Designing a minibinder for a CpsB/CapC family phosphatase

How does a small protein grip a surface where exposed backbone, oily side chains and charges lie close together? Each polar group it buries needs a partner to replace the water lost, and each nonpolar group needs room to fit. Here the surface belongs to a CpsB/CapC family capsule biosynthesis tyrosine phosphatase from Eubacteriales, possibly one domain of it, and the binder has 68 residues. All structures and binding effects are computed, and none has been tested by experiment.

Target sequence: MILRLHMGSEIACSERTLGVIIDQLESGYLLPLGTSNYILLEFDPNVEGIEILRCVKQIMELPEFGGKMYKPVIAHIERYHCFQKNPALLKTLKAWNVPMQINAYSLVEEKNESTKELARMLLKNKLVTFVGSDAHRTTHRPPNIKSGVDYIYQNCDGQYADDICFRNAERYLLGADK

Starting binder: MVRGRKVAIIAVSEDAPDEVVREFLRELLERVEDNPDFKIEFLTPSMERLYDILEEVDEELREERRRR

Here is the predicted structure of the unmutated complex.
Amino acid sequence: MILRLHMGSEIACSERTLGVIIDQLESGYLLPLGTSNYILLEFDPNVEGIEILRCVKQIMELPEFGGKMYKPVIAHIERYHCFQKNPALLKTLKAWNVPMQINAYSLVEEKNESTKELARMLLKNKLVTFVGSDAHRTTHRPPNIKSGVDYIYQNCDGQYADDICFRNAERYLLGADK
Amino acid sequence: MVRGRKVAIIAVSEDAPDEVVREFLRELLERVEDNPDFKIEFLTPSMERLYDILEEVDEELREERRRR
């Protein structure tokens, strides 16, 4: 196959809806990423950090209640105000080995300085697992993805840059046996 | 029901011809332009080449939309 398309869901998550999210994953209405059991979670930008942590913990603990194992990934983590204001909360996610995803344009084109600063801090500290393109932005042309990718290769060692831009997605989302 | 935007993860083999990749990306970008419930994430192989093609296709589509 020259070109392969894999699907997943970016799941609007909250503590209130967590039970419904699990039911919808089981029914196939919501999809894990690619061929993996990673699930991409997004939260309200004003969510409290403790709610994110509680949602992640409850999902990780599902096997203790006879549920399937799912692995949370935090979508566009640079956008959440709780982490912008208190980056120390990210240490818990790191300790739990929860992958963090950022959008490439957040590194260069982003006009919100707090969002850009957090994206760059995550990159500098090697806390990013996946880089996304965000190419589906409605009514606007897609952001300049190349400038963000160039920033990564100019500011990170080559191996880490490859890992977050494509190799982690190939390995963990699309299966190591490709 | 919980809202779940569709996410596309695109794997492109290293030897895919540029024209094939360009046409695929053009079709995807045309479909997602007006669809708020569809996004493209996690572009994977040949990252620099893929982003170059994506940017060229995006510019072409933008110019076509401006012609009215």
């Amino acid at each position: 196959m020259i070109l392969r398309l894999h699907m997943g869901s970016e799941i609007a998550c909250s503590e209130r809806t967590l039970g419904v999210i699990i039911d919808q994953l089981e029914s196939g209405y919501l999809l894990p990423l690619g061929t993996s059991n990673y699930i991409l979670l997004e939260f309200d930008p004003n969510v409290e950090g403790i709610e994110i942590l509680r949602c992640v913990k409850q999902i990780m603990e599902l096997p203790e209640f006879g549920g399937k194992m799912y692995k949370p990934v935090i979508a566009h983590i640079e956008r959440y105000h709780c982490f912008q204001k208190n980056p120390a909360l990210l240490k818990t996610l790191k300790a739990w080995n929860v992958p963090m995803q950022i959008n490439a344009y957040s590194l260069v084109e982003e006009k919100n300085e707090s969002t850009k600063e957090l994206a760059r801090m995550l990159l500098k500290n090697k806390l990013v697992t996946f880089v996304g393109s965000d190419a589906h932005r409605t009514t606007h042309r897609p952001p300049n993805i190349k400038s963000g990718v160039d920033y990564i290769y100019q500011n990170c060692d080559g191996q880490y840059a490859d890992d977050i831009c494509f190799r982690n997605a190939e390995r963990y989302l699309l299966g190591a046996d490709k | 029901m919980v809202r779940g935007r569709k996410v596309a993860i695109i794997a492109v083999s290293e030897d895919a011809p540029d024209e094939v990749v360009r046409e695929f990306l053009r079709e995807l970008l045309e479909r997602v332009e007006d669809n708020p419930d569809f996004k493209i994430e996690f572009l994977t192989p040949s990252m620099e080449r893929l982003y170059d093609i994506l940017e060229e296709v995006d510019e072409e589509l933008r110019e076509e939309r401006r012609r009215r």

Each trial makes substitutions in the template, meaning the best binder so far. Substituted positions always belong to the binder.

Trial 1. What follows from p.Phe38Thr with p.Arg62Trp? Phe38, in the binder's second strand, rests against target Met7, while Arg62, in its second helix, has no lasting contact. Prediction: affinity is about unchanged, and the template stays. Thr38 forms a backbone hydrogen bond with target Arg137, and Trp62 finds no partner. Binder Ala8 now meets target Met7, perhaps offsetting the lost ring.

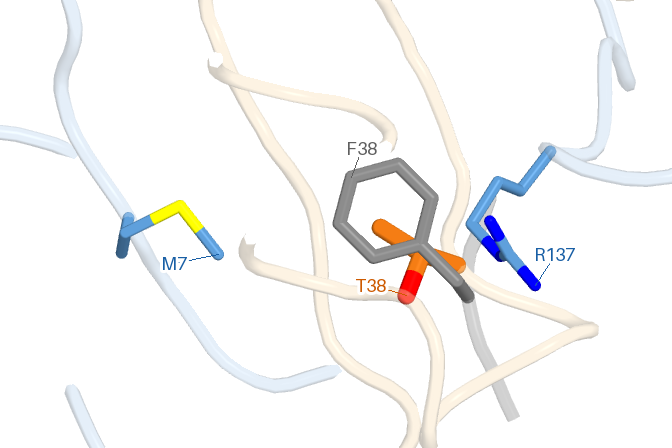
p.Phe38Thr beside target Met7 and Arg137, with the old side chain gray, the new one orange and target residues blue. In every panel, a dashed line is a polar contact in that particular model; the text follows the consensus of the predictions, so the two can differ.

Trial 2. Does one methyl group matter in p.Thr44Ser? Thr44, in a binder loop, grazes target Cys165 and Phe166. Prediction: the variant is predicted to bind much more tightly and becomes the template. Ser44 only brushes target Phe166, but binder Leu43 now packs against that ring, and binder Arg3 gains a salt bridge to target Glu42. Removing the branch may let the neighboring strand settle closer.

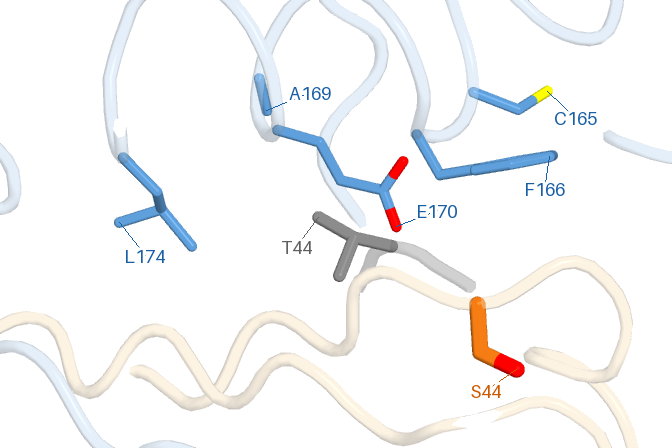
p.Thr44Ser near target Cys165, Phe166, Ala169, Glu170 and Leu174.

Trial 3. How does the second strand take p.Phe38Asp with p.Glu41Leu? In this template, Phe38 shares a backbone hydrogen bond with target Arg137. Glu41 lies against target Gly132 and Ser133 and hydrogen-bonds to the latter. Prediction: this is a far poorer predicted binder. Asp38 merely grazes target His136, Leu41 retains only the Gly132 contact, and binder Ile40 loses its bond to Ser133. Leucine's side chain cannot hydrogen-bond, a plausible cost, though either substitution could be responsible.

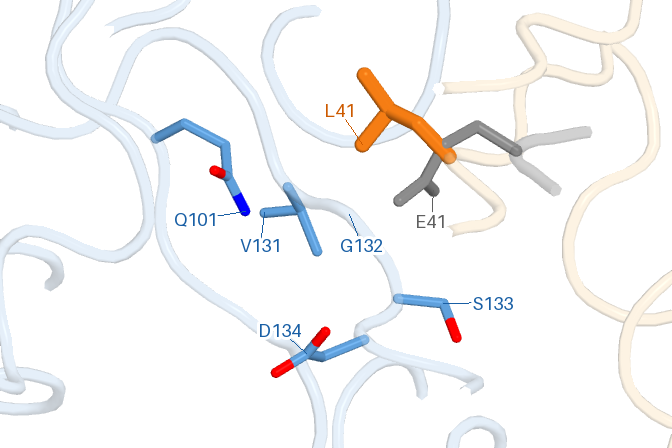
p.Glu41Leu with target Gly132, Ser133 and Asp134.

Trial 4. What if p.Phe38Asp is paired with p.Ala11Glu? Ala11, in the first strand, pairs its backbone with target Arg4, as Phe38 does with target Arg137. Prediction: the pair comes out far behind in the prediction. Glu11 keeps the pairing and reaches target His6 and Leu174, but binder Ile9 loses Leu174, and Asp38 again lacks the Arg137 bond. Both strands are disturbed, so the cost may be shared.

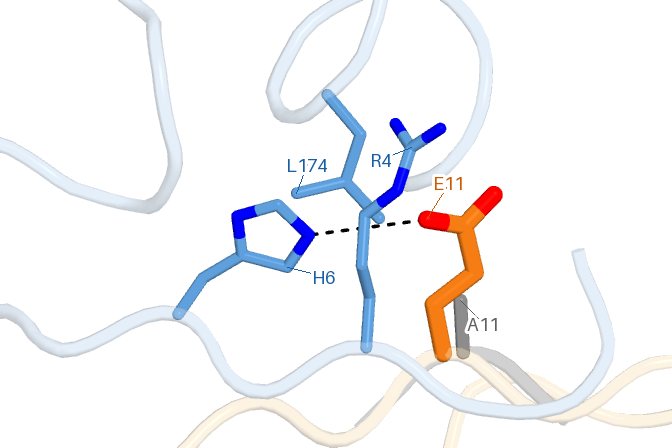
p.Ala11Glu among target Arg4, His6 and Leu174.

Trial 5. What comes of p.Val12Trp with p.Tyr51Leu? Val12, in the first strand, touches target Leu3. Tyr51, in the second helix, lies against target Ser133, Ala135 and Ile145 and hydrogen-bonds to the serine. Prediction: predicted affinity is much lower. The model cannot place this binder reliably, so no new contacts can be read. Crowding by tryptophan and loss of the tyrosine hydroxyl are both possible causes.

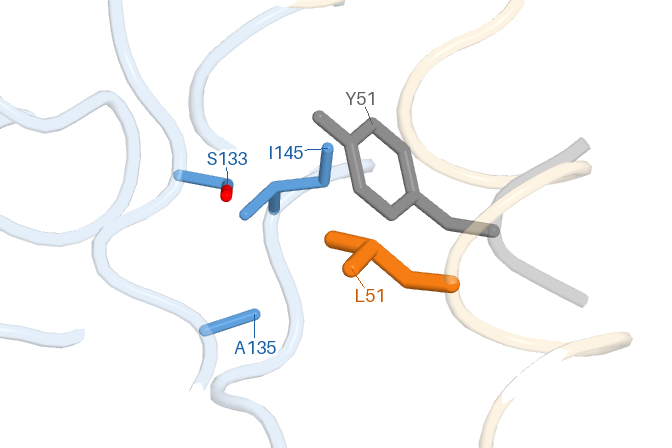
p.Tyr51Leu with target Ser133, Ala135 and Ile145.

Trial 6. What happens when p.Lys6Thr and p.Arg62Asp remove two positive charges? Lys6, in the first strand, hydrogen-bonds to the backbone of target Tyr29. Arg62 now bonds to the backbone of target Arg137, close to its like charge. Prediction: computed binding hardly moves, and the template is retained. Thr6 skims target Met7 and Gly8, while Asp62 hydrogen-bonds to target His140. That new bond and the relief of repulsion may balance the losses, which include binder Arg3's salt bridge.

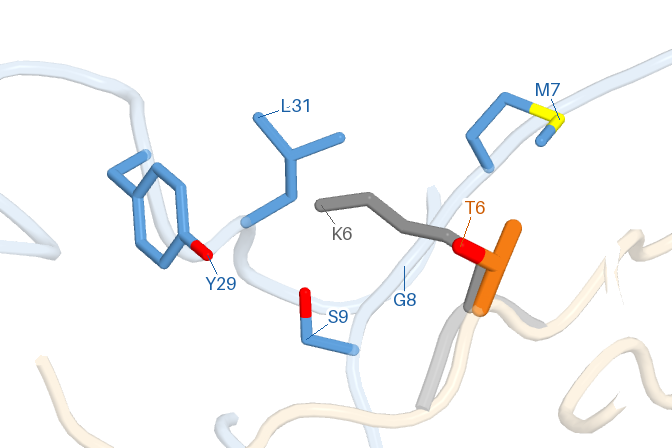
p.Lys6Thr near target Met7, Gly8 and Tyr29.

Trial 7. How do p.Val2Ala and p.Phe24Met affect nonpolar packing? Val2, near the binder's amino terminus, sits against target Thr17, Val20 and Ile21, with a backbone bond to Gln24. Phe24, in the first helix, covers target Leu3 and Leu5. Prediction: the combination is computed to be strongly unfavorable. Ala2 keeps only Val20 and Ile21, and Met24 only Leu3. Thinner coverage of two hydrophobic patches probably explains the drop, though their shares are unknown.

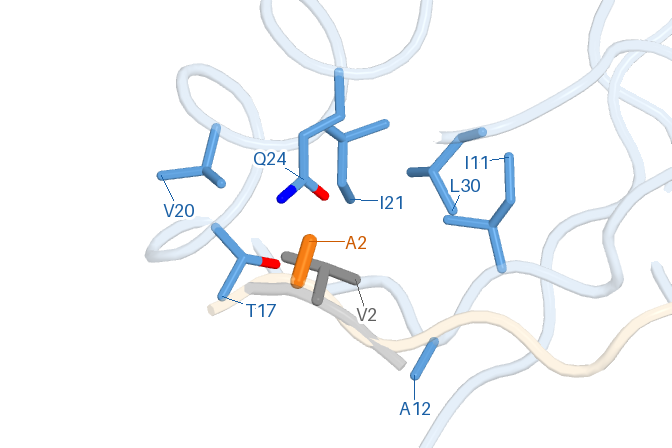
p.Val2Ala facing target Thr17, Val20, Ile21 and Gln24.

Trial 8. What does p.Ala11Glu do alone? The alanine's contact is its backbone pairing with target Arg4. Prediction: the variant is predicted to bind more weakly. Glu11 packs on target Arg4 and Leu174 and hydrogen-bonds to His6, yet binder Ile9 again loses Leu174. A carboxylate seems a poor replacement for isoleucine beside that leucine. The larger drop in trial 4 suggests that Asp38 carries its own cost.

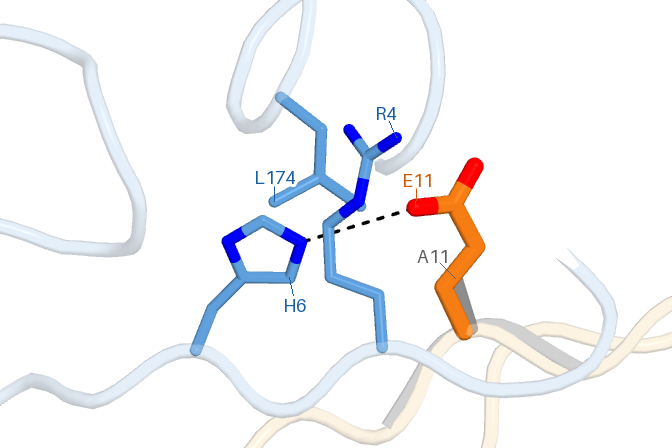
p.Ala11Glu as a single substitution, with target Arg4, His6 and Leu174.

Trial 9. What is the effect of shortening a side chain with p.Ile10Val? Ile10, in the first strand, makes only glancing contact with target Leu3, Arg4 and Leu5. Prediction: this is a poorer predicted binder. Val10 grazes the same residues, while binder Ala16 gains target Ile2 and binder Glu48 loses target Val149. These contacts offer no clear explanation; isoleucine may help support the binder's own fold.

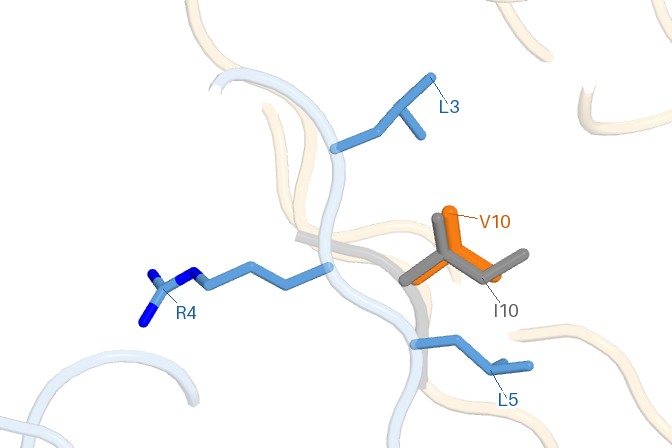
p.Ile10Val opposite target Leu3, Arg4 and Leu5.

Trial 10. How do p.Ile10Leu and p.Ile40Met fare together? Ile10 skirts the target's amino-terminal strand, and Ile40, in the binder's second strand, makes backbone hydrogen bonds to target Ser133 and Ala135. Prediction: they come out far behind in the prediction. Met40 keeps both bonds and Leu10 still barely reaches the target, but binder Tyr51 loses its bond to Ser133. Altered packing within the binder could be shifting its second helix.

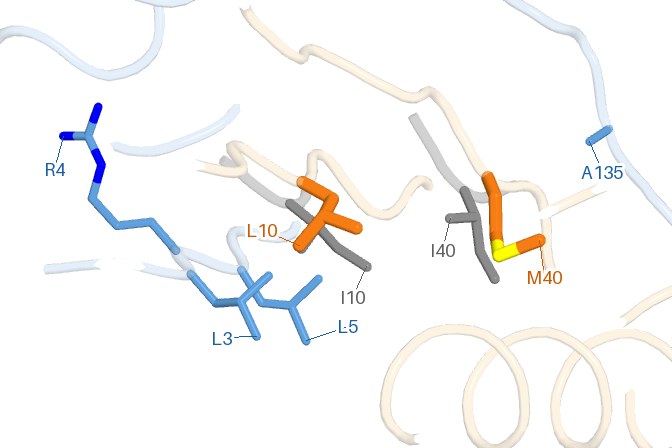
p.Ile40Met and p.Ile10Leu with target Leu3, Arg4, Leu5 and Ala135.

Trial 11. What results from p.Phe38Val with p.Glu48Pro? Phe38 has its backbone bond to target Arg137. Glu48, in the second helix, forms a salt bridge with target Lys146 and touches Val149, but lies near negatively charged Asp150. Prediction: predicted affinity is lower. Val38 only brushes target Ala135 and His136, and Pro48 holds no steady contact. Proline removes the charge and may distort the helix, although its effect is not isolated here.

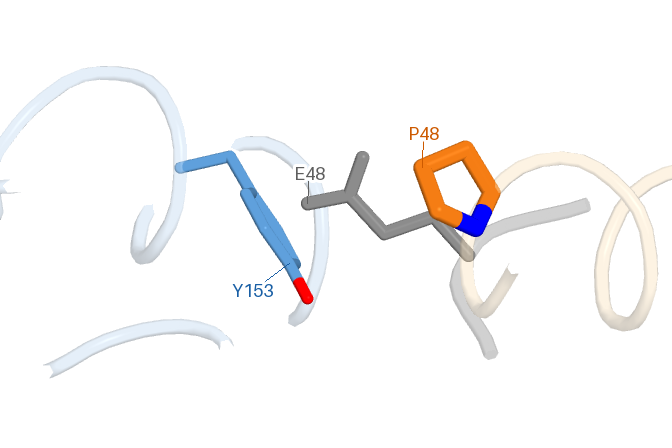
p.Glu48Pro near target Tyr153, with the old binder laid onto the new pose.

Trial 12. And p.Glu48Tyr alone? The glutamate sits between target Lys146, which attracts it, and Asp150, which repels it. Prediction: the substitution is computed to be unfavorable. Tyr48 packs against target Lys146 and Val149 and hydrogen-bonds to Asp150. These additions apparently do not repay the lost salt bridge, a reading that also fits the proline variant.

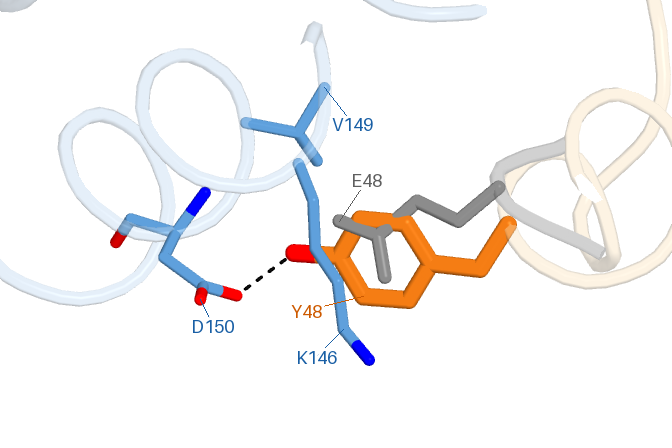
p.Glu48Tyr beside target Lys146, Val149 and Asp150.

Trial 13. What about p.Ile10Met with p.Asp58Glu? Ile10 lightly touches target Leu3, Arg4 and Leu5, and Asp58, in the second helix, forms a salt bridge with target Arg137. Prediction: the variant is predicted to bind much more weakly. Met10 keeps the light contacts, Glu58 switches to target Arg141, and binder Arg3 loses target Ala12 and Glu42. Every replacement of Ile10 has accompanied a loss, which casts suspicion on methionine without clearing glutamate.

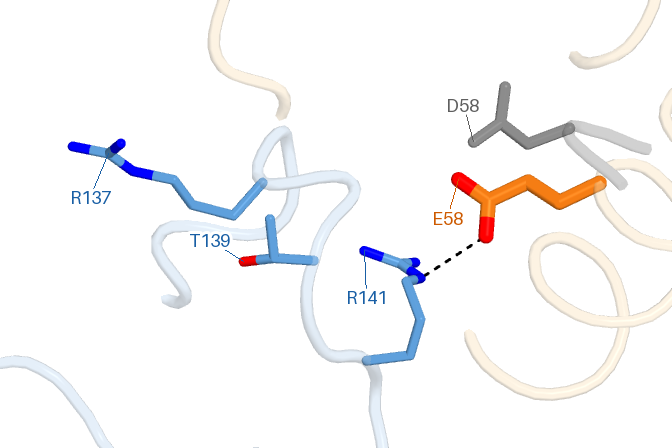
p.Asp58Glu near target Arg137, Thr139 and Arg141.

Trial 14. What happens when p.Leu43Ser introduces a hydroxyl? Leu43, in the second strand, nestles among target Phe166, Ala169, Glu170 and Leu174. Prediction: it comes out behind in the prediction. Ser43 hydrogen-bonds to the backbone of target Phe166 but gives up the packing. One polar bond is probably too little return for uncovering a largely nonpolar patch.

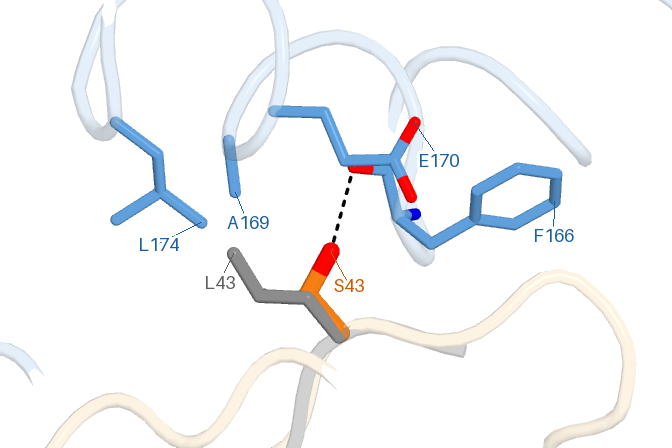
p.Leu43Ser with target Phe166, Ala169, Glu170 and Leu174.

Trial 15. How does the interface respond to p.Ile9Leu with p.Lys39Tyr? Ile9, in the first strand, pairs with target His6 and packs on it, Leu33 and Leu174. Lys39, in the second, touches target His136 and forms salt bridges with Glu10 and Asp134. Prediction: predicted affinity is essentially level, so the template stands. Leu9 trades target Leu174 for Leu173, and Tyr39 keeps only His136. Those salt bridges appear dispensable, unless the leucine compensates for them.

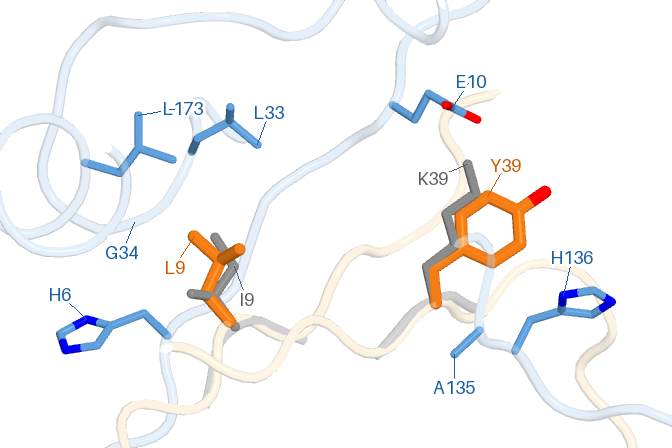
p.Ile9Leu and p.Lys39Tyr with target His6, Glu10, Leu33, His136 and Leu173.

Trial 16. What do p.Gly4Ala and p.Ala8Phe do to the first strand? Gly4 skims target Ser9, Glu10, Ile11 and Leu30, while Ala8 barely reaches target Leu5, His6 and Met7. Prediction: this is a better predicted binder, and it becomes the template. Ala4 has the same faint contacts, whereas Phe8 packs on target Leu5 and Met7. The ring's hydrophobic burial is the likelier source of the gain, but alanine could also stiffen the strand.

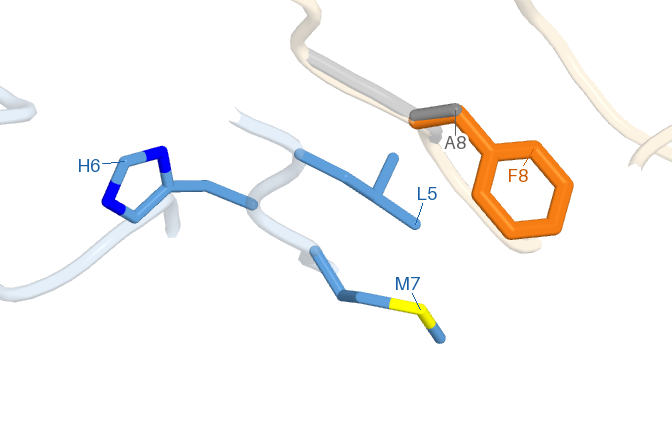
p.Ala8Phe beside target Leu5, His6 and Met7.

Trial 17. Where do p.Ala16Val and p.Leu43Val lead? Ala16, in a loop after the first strand, grazes target Ile2, and Leu43 occupies the patch around target Phe166 and Leu174. Prediction: the pair is computed to be favorable and is carried forward as the template. Val16 and its binder neighbor Asp15 now touch target Met1. Val43 releases target Phe166 but, unlike serine, still packs on Ala169, Glu170 and Leu174. The new nonpolar contact may outweigh what is lost, including binder Glu48's salt bridge; neither valine is tested alone.

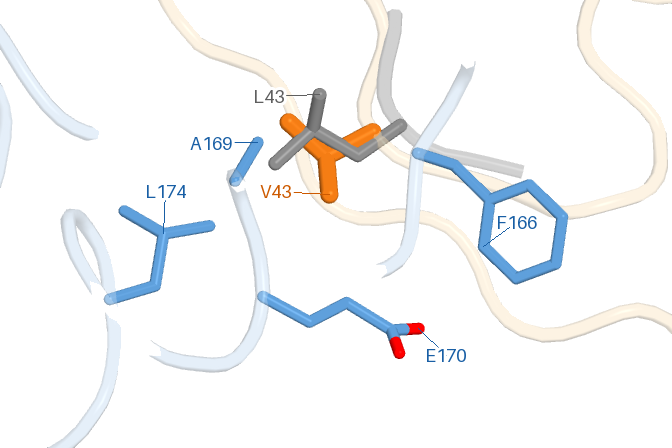
p.Leu43Val among target Phe166, Ala169, Glu170 and Leu174.

Trial 18. What is the result of p.Arg5Tyr with p.Val7Asn? In the first strand, Arg5 pairs its backbone with target Glu10 and forms salt bridges to Glu10 and Glu42. Val7 pairs with target Gly8 and packs along Gly8, Ser9 and Glu10. Prediction: predicted affinity is lower. Both backbone pairings survive, but the salt bridges and packing disappear, suggesting that side chains contribute even where strands already match.

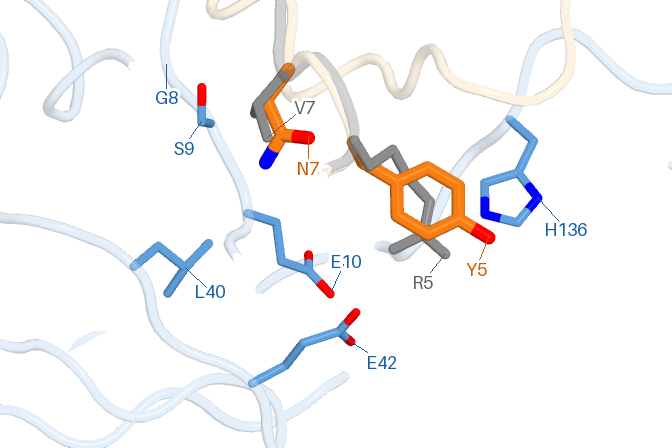
p.Val7Asn and p.Arg5Tyr near target Gly8, Ser9, Glu10 and Glu42.

The best design overall is the template from trial 17, carrying p.Gly4Ala, p.Ala8Phe, p.Ala16Val, p.Leu43Val and p.Thr44Ser. It is predicted to bind much more tightly than the starting binder, and its interface is modeled with confidence.

Final binder: MVRARKVFIIAVSEDVPDEVVREFLRELLERVEDNPDFKIEFVSPSMERLYDILEEVDEELREERRRR

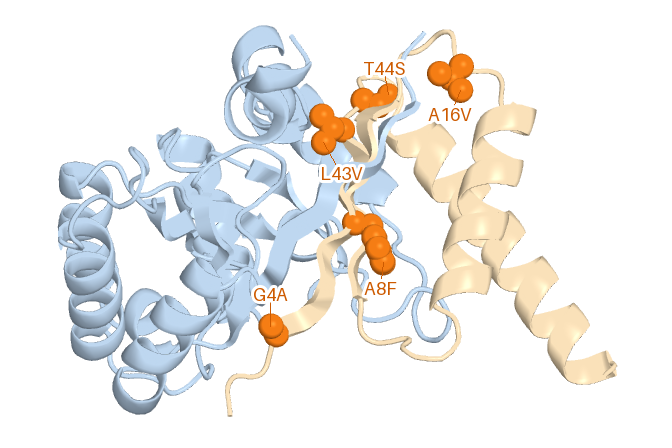
The final complex, target pale blue and binder pale orange, with side chains that differ from the start shown as orange spheres.

What does this target want from a binder? The predictions favor a strand paired along target Ile2 to Ala12, through binder positions 3, 5, 7, 9, 11 and 13. They favor arginine at 5, facing target Glu10 and Glu42, and nonpolar cover nearby: Val2 on target Val20 and Ile21, Phe8 and Phe24 over target Leu3, Leu5 and Met7, isoleucine or leucine at 9, and Val16 on target Met1. Much of this evidence comes from paired substitutions.

Across the rest of the site, the predictions favor polar partners for target Ser133, such as binder Glu41 and Tyr51, glutamate at 48 near target Lys146, and an aliphatic residue at 43. Serine in place of threonine at 44 gives the largest predicted gain. Positions 6, 39 and 62 appear more forgiving.

The predictions argue against glutamate at 11, serine at 43, tyrosine at 48, replacing Ile10 and, less directly, aspartate at 38. A new hydrogen bond does not make up for lost packing or a lost salt bridge in the single substitutions that offer that trade.